Client: The target has an arginine lodged between the two cysteines of its thioredoxin motif. What can an antibody do with that site?

Consultant: The arginine offers a positive charge and a long flank to lean against, with nonpolar side chains and exposed loop backbone nearby. Which sequences are we discussing?

Client: The target is a thioredoxin family protein from a Bacteroidales bacterium: MNIKILGAGCSRCNDLAQHTAESVHETGISADIQKIGEITEIMKYQILSTPALVINEKVVSSGKVLSKAEIIEIIRKEISG

The starting antibody Fv is: VH: EVQLVESGGGLVKPGGSLKLSCAASGFEFEKYSMSWVRQTPEKRLELVAHIGLGGSSKYYPDTVKGRFTISRDNAKNTLYLQMSSLKSEDTAMYYCTRLGDGDDDVIYWGQGTTLTVSS VL: DIVMTQSHKFMSTSVGDRVSITCKASQDISKYLAWYQQRPGQSPKLLIYSASTRHTGVPDRFTGSGSGTDFTFTISSVQAEDLAVYYCQQDYDTVYTFGGGTKLEIK

Predicted starting complex, target first:
Amino acid sequence: MNIKILGAGCSRCNDLAQHTAESVHETGISADIQKIGEITEIMKYQILSTPALVINEKVVSSGKVLSKAEIIEIIRKEISG
Amino acid sequence: EVQLVESGGGLVKPGGSLKLSCAASGFEFEKYSMSWVRQTPEKRLELVAHIGLGGSSKYYPDTVKGRFTISRDNAKNTLYLQMSSLKSEDTAMYYCTRLGDGDDDVIYWGQGTTLTVSS
Amino acid sequence: DIVMTQSHKFMSTSVGDRVSITCKASQDISKYLAWYQQRPGQSPKLLIYSASTRHTGVPDRFTGSGSGTDFTFTISSVQAEDLAVYYCQQDYDTVYTFGGGTKLEIK
């Protein structure tokens, strides 16, 4: 599973990254987590604002910090689909 | 230092049009999403437009959708709000805001520009 | 949209008193709530973000607390210059929304 967190290092971006790492750990999946801060790379996803969560090149959330529970639910949905 | 300076407000008759500008300085403009927030005479604050970093993603509440258009020019460090089909309920102080999705967490506000829509 | 409710439109107090202003969100917004001060004739000024973090230069008498749906802003010892309207704002979502404001009047 390829997971990207889009953001330029703001505190919200760090919170999302922390929640994502915790969610990956709790679900036990194999995932590659990257923080993407380069503006030209972020613009490719045409999001309203950072932070954004991208799973397997699909934007699953933008402009908010998902909770661990919300990210776990999204991860489990991606596994079953 | 972060500075946001709005201009273009004025008195307009109902049905008219007006374009607001916000000159930004003191930060890397292209790294931040931007918004317009208005304050009505009743002191209510509401978001009326939001634009993403690249300028293609936009949001409008239903109260202004179809009448307001937000845009940005990253080369000029300028945010715009084109308003049309103006109504008396659009009378407000309009603030340019920068969201905290870059290097810092703080939302910054300009000083505002006044729009009055009156027959 | 996430509705932010400040139950009191007006509060009257005296210099030196403790005052608390409440704010309720229509859904869980975690810690993503800000408090603003707006003095007459000025733009809103950020005081507190992330529910409890004071913005740079904000005096210690201003504090924030809460998470989820219920939030409180407190001035521990009111000063004359604290005459203003105070707004809560959720920034959990990019579509951020504000409470109706609470006007603090100093006797």

Consultant: Every structure and binding verdict here comes from computation, with nothing measured. H: and L: mark the antibody's heavy and light chains, each numbered sequentially, and target residues have no prefix. The arginine is R12. Each variant is compared with the baseline, the best design so far.

Client: What happens with H:G52Y and L:Y92D?

Consultant: H:G52, in CDR-H2, grazes I47 and L48, while L:Y92, in CDR-L3, rests against K64. Predicted affinity is far lower, and no reliable complex emerges. A ring may not fit in the glycine's space, or aspartate may be a poor substitute for the tyrosine's broad surface.

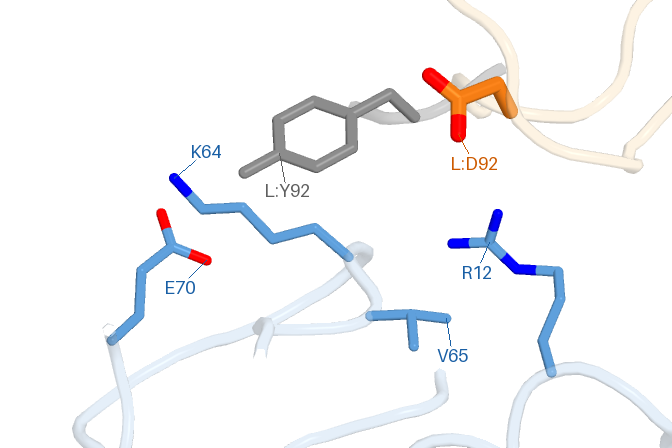
L:Y92D near R12, K64, V65 and E70, with the old side chain gray, the new one orange and target residues blue. Only one of the repeated predictions is pictured each time, with dashes for its possible hydrogen bonds; a bond that most other predictions lack is treated as absent in the text.

Client: And H:S57A alone?

Consultant: This CDR-H2 serine hydrogen-bonds to the Q46 backbone and touches L48. The swap is predicted to improve binding. Alanine gives up the bond but meets both I47 and L48, so a small nonpolar group probably suits this greasy spot better than a hydroxyl. It joins the baseline.

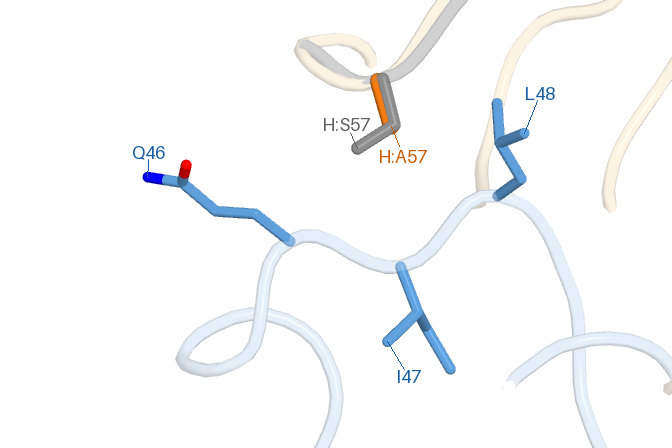
H:S57A beside Q46, I47 and L48.

Client: What about its neighbors, with H:S56Q and H:K58R?

Consultant: H:S56 only brushes Q46, and H:K58 brushes L48. The pair is predicted to be tolerated, with no real change. Glutamine lies against Q46 and hydrogen-bonds to it, while arginine stays peripheral. An exposed bond may gain little over bonding to water. The baseline stands.

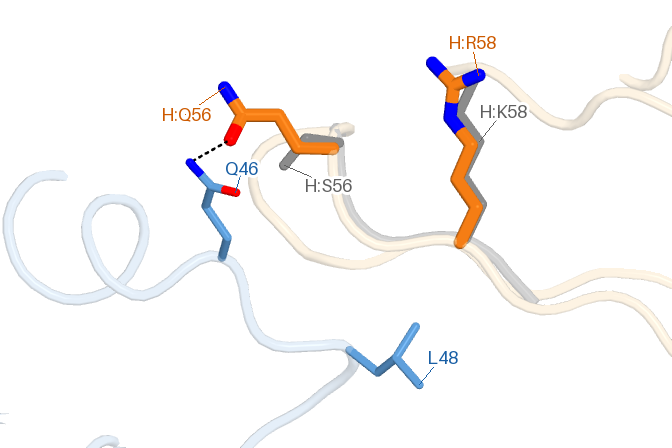
H:S56Q and H:K58R with Q46 and L48.

Client: Suppose H:G52T, H:L53E, H:D101H and L:Y92D come together.

Consultant: H:G52 and L:Y92 sit as before, and H:L53 skims I42, M43, I47 and T50. H:D101, in CDR-H3, lies against T50 and hydrogen-bonds with it, backbone included. The predicted effect is strongly negative, without a dependable binding arrangement. A charge beside nonpolar residues or disrupted T50 bonding could be responsible, but this variant also changes both positions from the first.

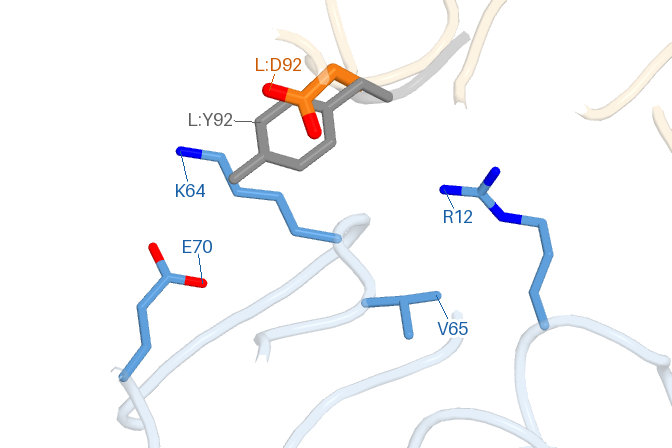
L:Y92D near R12, K64, V65 and E70, with the variant laid onto the earlier design's pose.

Client: How do H:L53P and L:Y32W fare?

Consultant: H:L53 has those same light contacts. L:Y32, in CDR-L1, leans on R12 and V65 and hydrogen-bonds to D15. Predicted affinity is lower. Tryptophan keeps the packing but loses the D15 bond, and proline touches I39. The missing hydroxyl may matter, or proline may strain CDR-H2.

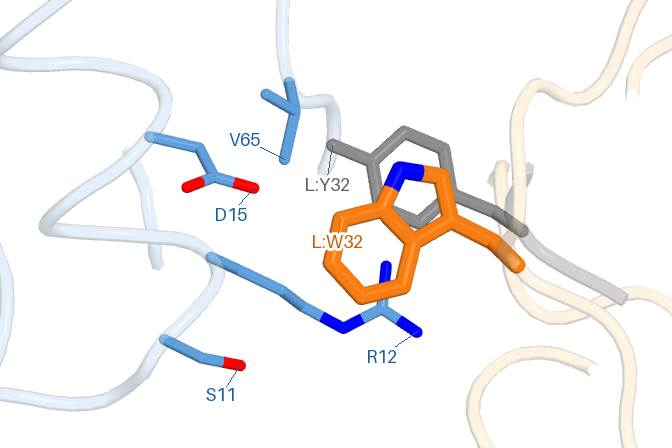
L:Y32W among S11, R12, D15 and V65.

Client: What do H:S33Y and L:D93G do?

Consultant: H:S33, in CDR-H1, sits against S49, and L:D93 lightly meets G63 and K64. Together they are predicted to impair binding. Tyrosine spreads over L48, S49 and T50, and glycine stays marginal. H:L53 gains M43, but H:A57 leaves I47 and H:D101 loses its bond to the T50 backbone. The ring may be displacing its neighbors.

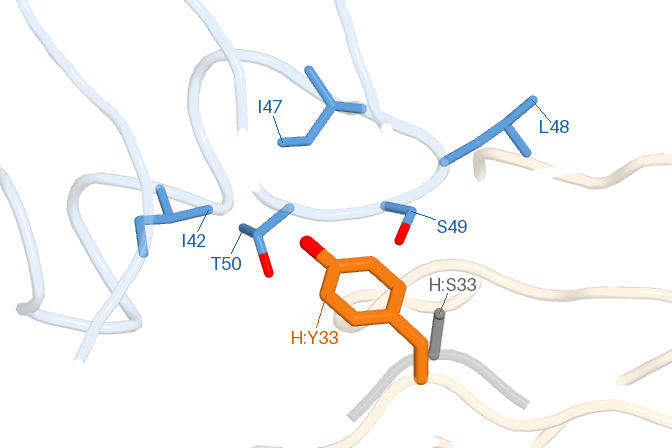
H:S33Y with I42, I47, L48, S49 and T50.

Client: Take a more hydrophobic set: H:K31F, H:D101I, H:D103Y and H:D105P.

Consultant: H:K31 contacts I39. In CDR-H3, H:D101 bonds with T50, H:D103 grazes A8 and C10, and H:D105 hydrogen-bonds to both the side chain and backbone of S11. The set is predicted to be damaging. Phenylalanine covers I39 and M43, but isoleucine and tyrosine make only faint contact, and proline none that lasts. New bonds elsewhere apparently cannot repay those lost at T50 and S11.

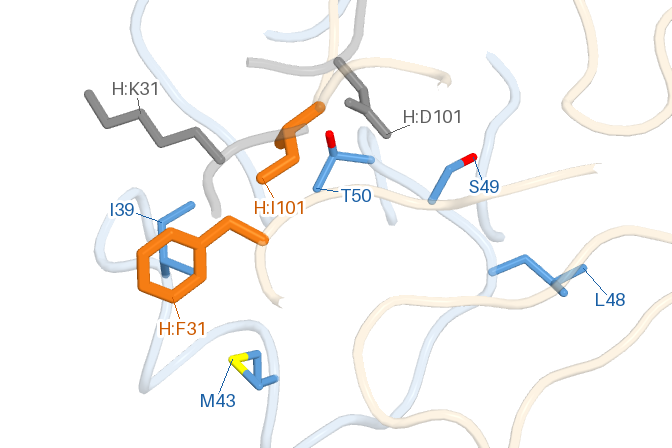
H:D101I and H:K31F with I39, M43, L48, S49 and T50.

Client: And H:K31H by itself?

Consultant: The lysine, in CDR-H1, rests on I39. Predicted affinity is about the same, so the baseline stays. Histidine also rests on I39, suggesting that this contact needs no firm positive charge. H:L53 gains M43, perhaps offsetting the loss of H:S33's contact with S49 and H:D101's bond to the T50 backbone.

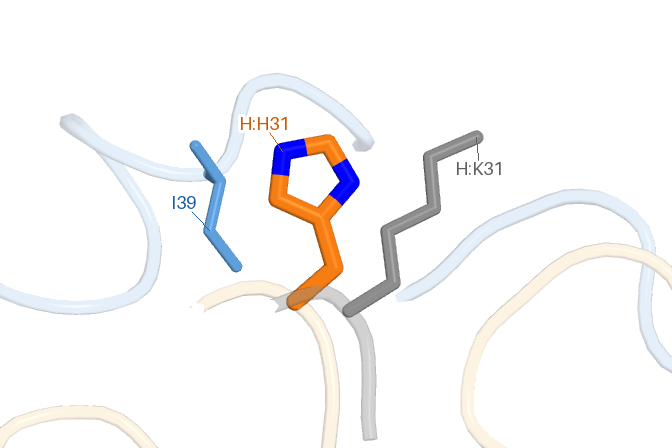
H:K31H next to I39.

Client: What about H:D101N and H:D105S, which stay polar?

Consultant: These aspartates hold T50 and S11, respectively. The predicted effect is negative. Asparagine merely skims C10 and T50, and serine has no lasting contact. Polarity alone seems insufficient; a carboxylate, a strong hydrogen-bond acceptor, may be needed at one or both positions.

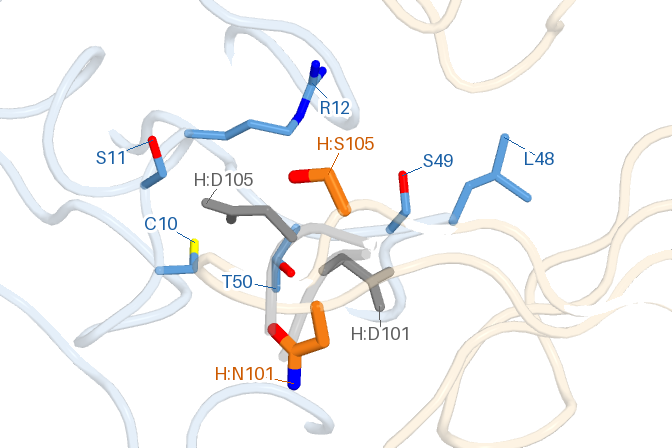
H:D101N and H:D105S with C10, S11, R12, L48, S49 and T50.

Client: What comes of H:G100R with L:D91E?

Consultant: H:G100 lightly touches C10 and R12. L:D91 forms a salt bridge with R12 and also bonds to it through its own backbone. This pair is predicted to be advantageous, and both swaps enter the baseline. Glutamate keeps the backbone bond without the salt bridge, while the new arginine lies against R12 despite their like charges. Arginines can stack, which may help, but the contacts do not readily explain the gain.

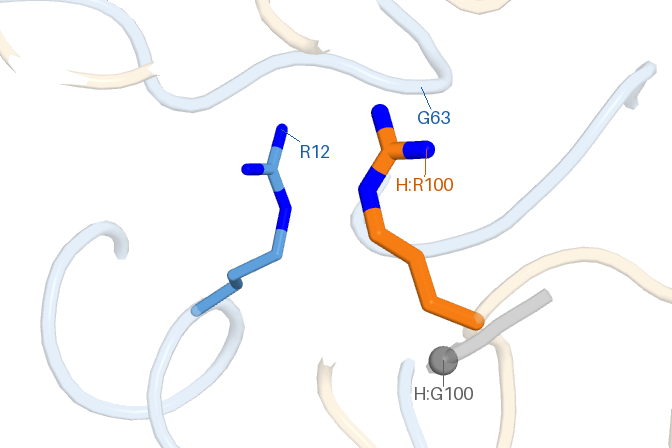
H:G100R with R12 and G63.

Client: And H:I51V with H:G54D?

Consultant: In CDR-H2, H:I51 just reaches L48 and H:G54 just reaches M43. Predicted affinity is higher, and both are carried forward. Valine stays marginal, but aspartate and H:L53 now lie against M43, and L:T94 gains a bond to the G63 backbone. Better seating over the methionine is plausible, though neither swap is seen alone.

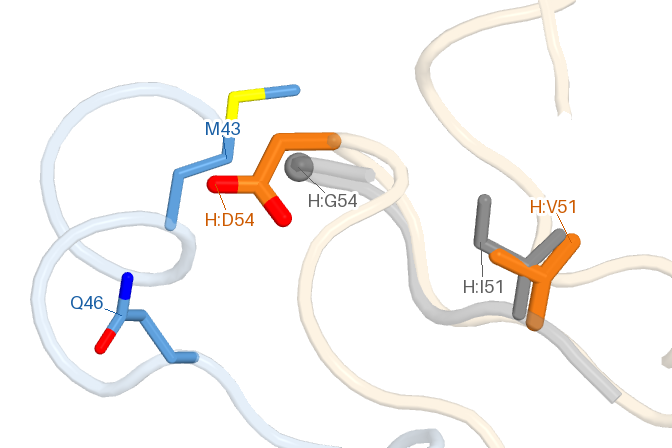
H:G54D and H:I51V with M43 and Q46.

Client: How about H:K31Q, H:G102F, H:D104M and H:D105L?

Consultant: H:K31 now only grazes I39. H:G102 brushes A8 and C10, H:D104 brushes C10, and H:D105 bonds to S11. The combination is predicted to impair binding severely, and no trustworthy complex forms. Bulky nonpolar groups might crowd the cysteine loop, and leucine's side chain cannot hydrogen-bond to S11.

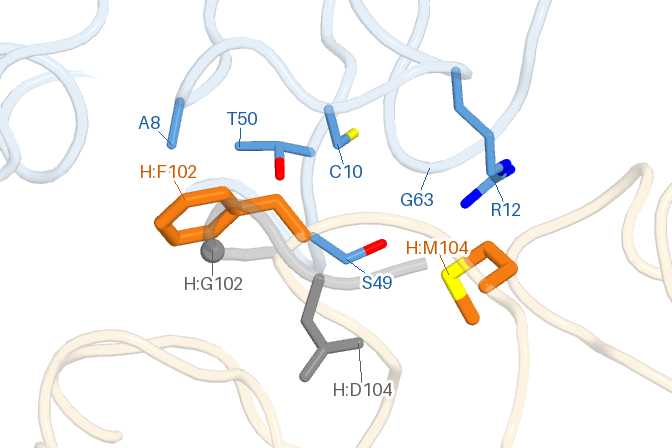
H:G102F and H:D104M near A8, C10, R12, S49, T50 and G63, with the variant laid onto the earlier design's pose.

Client: What if H:A57S is paired with H:D101E?

Consultant: H:A57 contacts I47 and L48, while H:D101 touches S49 and bonds to the side chain and backbone of T50. Here predicted affinity is lower. Serine loses I47, and glutamate keeps a bond to T50 but loses the backbone bonding. Undoing the alanine swap could account for this, so the cost of the longer acid is uncertain.

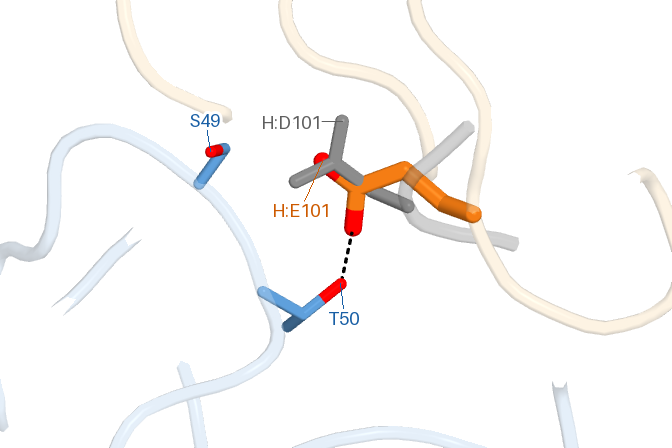
H:D101E beside S49 and T50.

Client: Consider H:H50T, H:S56R, H:G102L and H:D104E.

Consultant: H:H50, in CDR-H2, presses on L48 and bonds to its backbone. H:S56 touches Q46, and H:G102 and H:D104 skim the cysteine loop. The variant is predicted to be damaging. Threonine keeps the L48 contact without the bond, and glutamate stays peripheral. Arginine bonds to the M43 backbone, while leucine meets I42 and T50 and makes backbone bonds with G9 and C10. Yet H:D101 loses S49 and its backbone bonding with T50, so the new contacts may come at the expense of better ones.

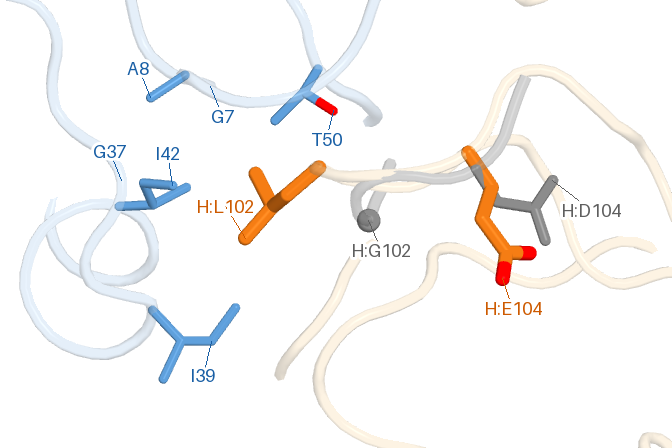
H:G102L and H:D104E with G7, A8, G37, I39, I42 and T50.

Client: What about H:K31H, H:L99E, H:D103E and L:T94G?

Consultant: H:K31 grazes I39, H:L99 has no stable contact, and H:D103 brushes A8 and C10. L:T94 hydrogen-bonds to S49 and the G63 backbone. The predicted effect is positive, and all four join the baseline. Histidine settles on I39, the glutamates touch little or nothing, and H:D54 leaves M43. Glycine keeps just the backbone-to-backbone bond with G63, but L:Y92 now meets V65 and pairs with its backbone, and L:D93 reaches K64. Glycine may let CDR-L3 settle closer, although no single swap can claim the gain.

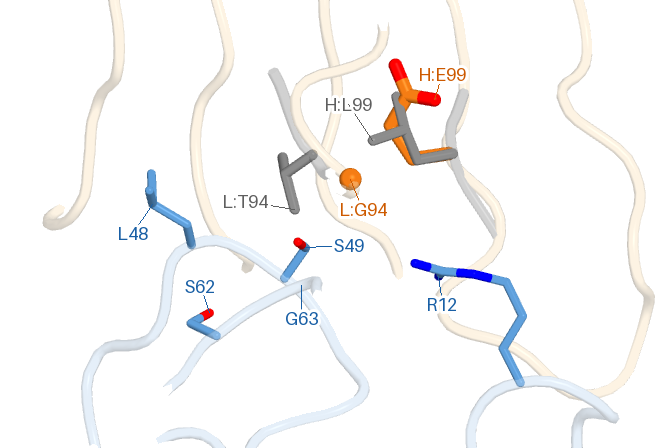
L:T94G and H:L99E with R12, L48, S49, S62 and G63.

Client: And H:G52T with L:D93E?

Consultant: H:G52 skims I47 and L48, and L:D93 lies against K64. Predicted affinity is much lower. Threonine contacts L48, and glutamate loosens from K64. Despite some gains elsewhere, H:E30 leaves M43, H:L53 leaves I39 and H:Y59 leaves L48. Every variant replacing H:G52 fares very poorly in the predictions, hinting that a side chain there disturbs the loop's fit, though other swaps always accompany it.

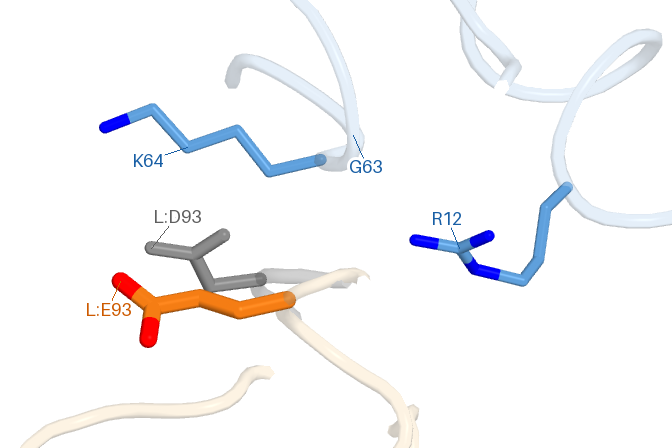
L:D93E near R12, G63 and K64.

Client: How do H:D101S and H:D105Y compare?

Consultant: The aspartates still bond to the side chains and backbones of T50 and S11. This pair is predicted to be highly damaging. Serine loses steady contact, tyrosine leans on S11 without bonding, and L:Y92's packing against V65 is lost. Packing seems a poor replacement for these polar anchors.

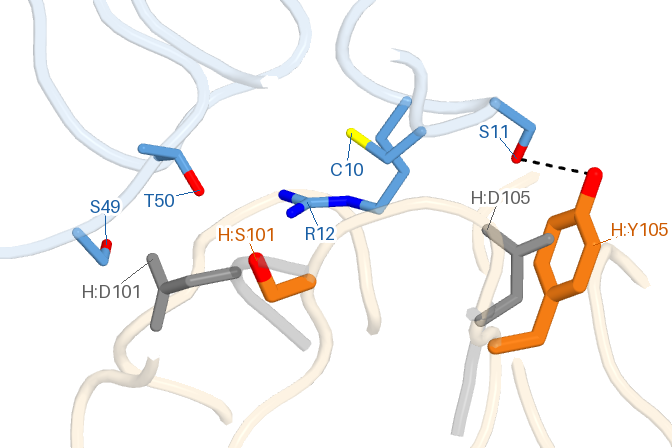
H:D105Y and H:D101S with C10, S11, R12, S49 and T50.

Client: And H:D104S with H:D105W?

Consultant: H:D104 makes no lasting contact, whereas H:D105 holds S11. The predicted effect is strongly negative. Serine stays clear of the target, and tryptophan covers S11 and R12 without the hydrogen bonds. H:D101 also loses its T50 bonds, despite new ones elsewhere to L48 and S49. Disruption by the tryptophan seems likelier, though H:D104 might help shape the loop.

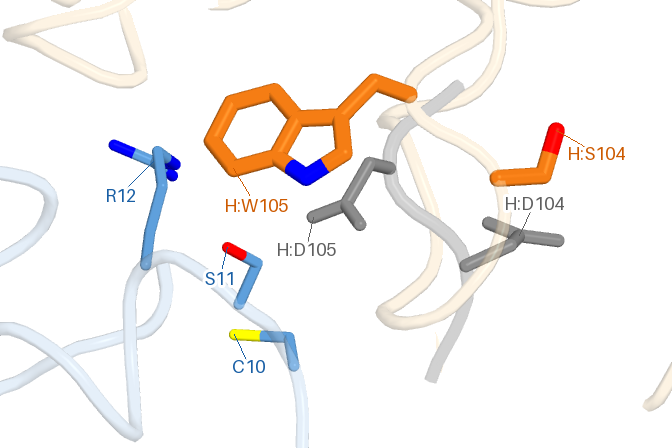
H:D105W and H:D104S with C10, S11 and R12.

Client: Which design comes out best overall?

Consultant: The one carrying H:K31H, H:I51V, H:G54D, H:S57A, H:L99E, H:G100R, H:D103E, L:D91E and L:T94G. Its predicted affinity is far higher than the starting antibody's, and its interface is modelled with confidence.

Its sequences are: VH: EVQLVESGGGLVKPGGSLKLSCAASGFEFEHYSMSWVRQTPEKRLELVAHVGLDGSAKYYPDTVKGRFTISRDNAKNTLYLQMSSLKSEDTAMYYCTRERDGEDDVIYWGQGTTLTVSS VL: DIVMTQSHKFMSTSVGDRVSITCKASQDISKYLAWYQQRPGQSPKLLIYSASTRHTGVPDRFTGSGSGTDFTFTISSVQAEDLAVYYCQQEYDGVYTFGGGTKLEIK

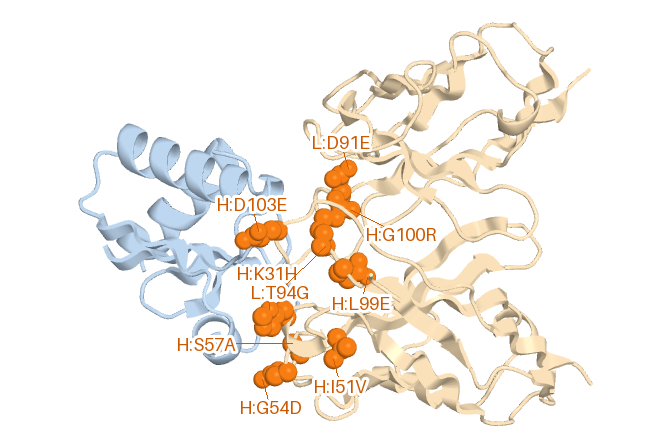
The whole final complex, with the target pale blue, the binder pale orange and side chains that differ from the start as orange spheres.

Client: So what does this target want from a binder?

Consultant: The predictions favor aspartates at H:101 and H:105, hydrogen-bonding to T50 and S11. Around L48 they favor alanine at H:57, tyrosine at H:59 and histidine at H:50 for its bond to the target's backbone, with glycine left at H:52. I39 and M43 take nonpolar contact from H:L53, helped by H:H31 and H:E30.

R12 is met by H:R100 and the backbones of L:E91 and L:Y92, while D15 pairs with L:K31 and the hydroxyl of L:Y32. Tyrosine at L:92 covers K64 and V65 and bonds to E70, with L:D93 against K64 and a glycine at L:94 bonding to the G63 backbone.

The predictions argue against replacing the two anchoring aspartates, adding bulk at H:33, H:52 or H:102, and gaining contacts at the cost of existing backbone bonds. Those cautions are inferences from swaps made in groups; the only gain traced to a single swap is H:S57A.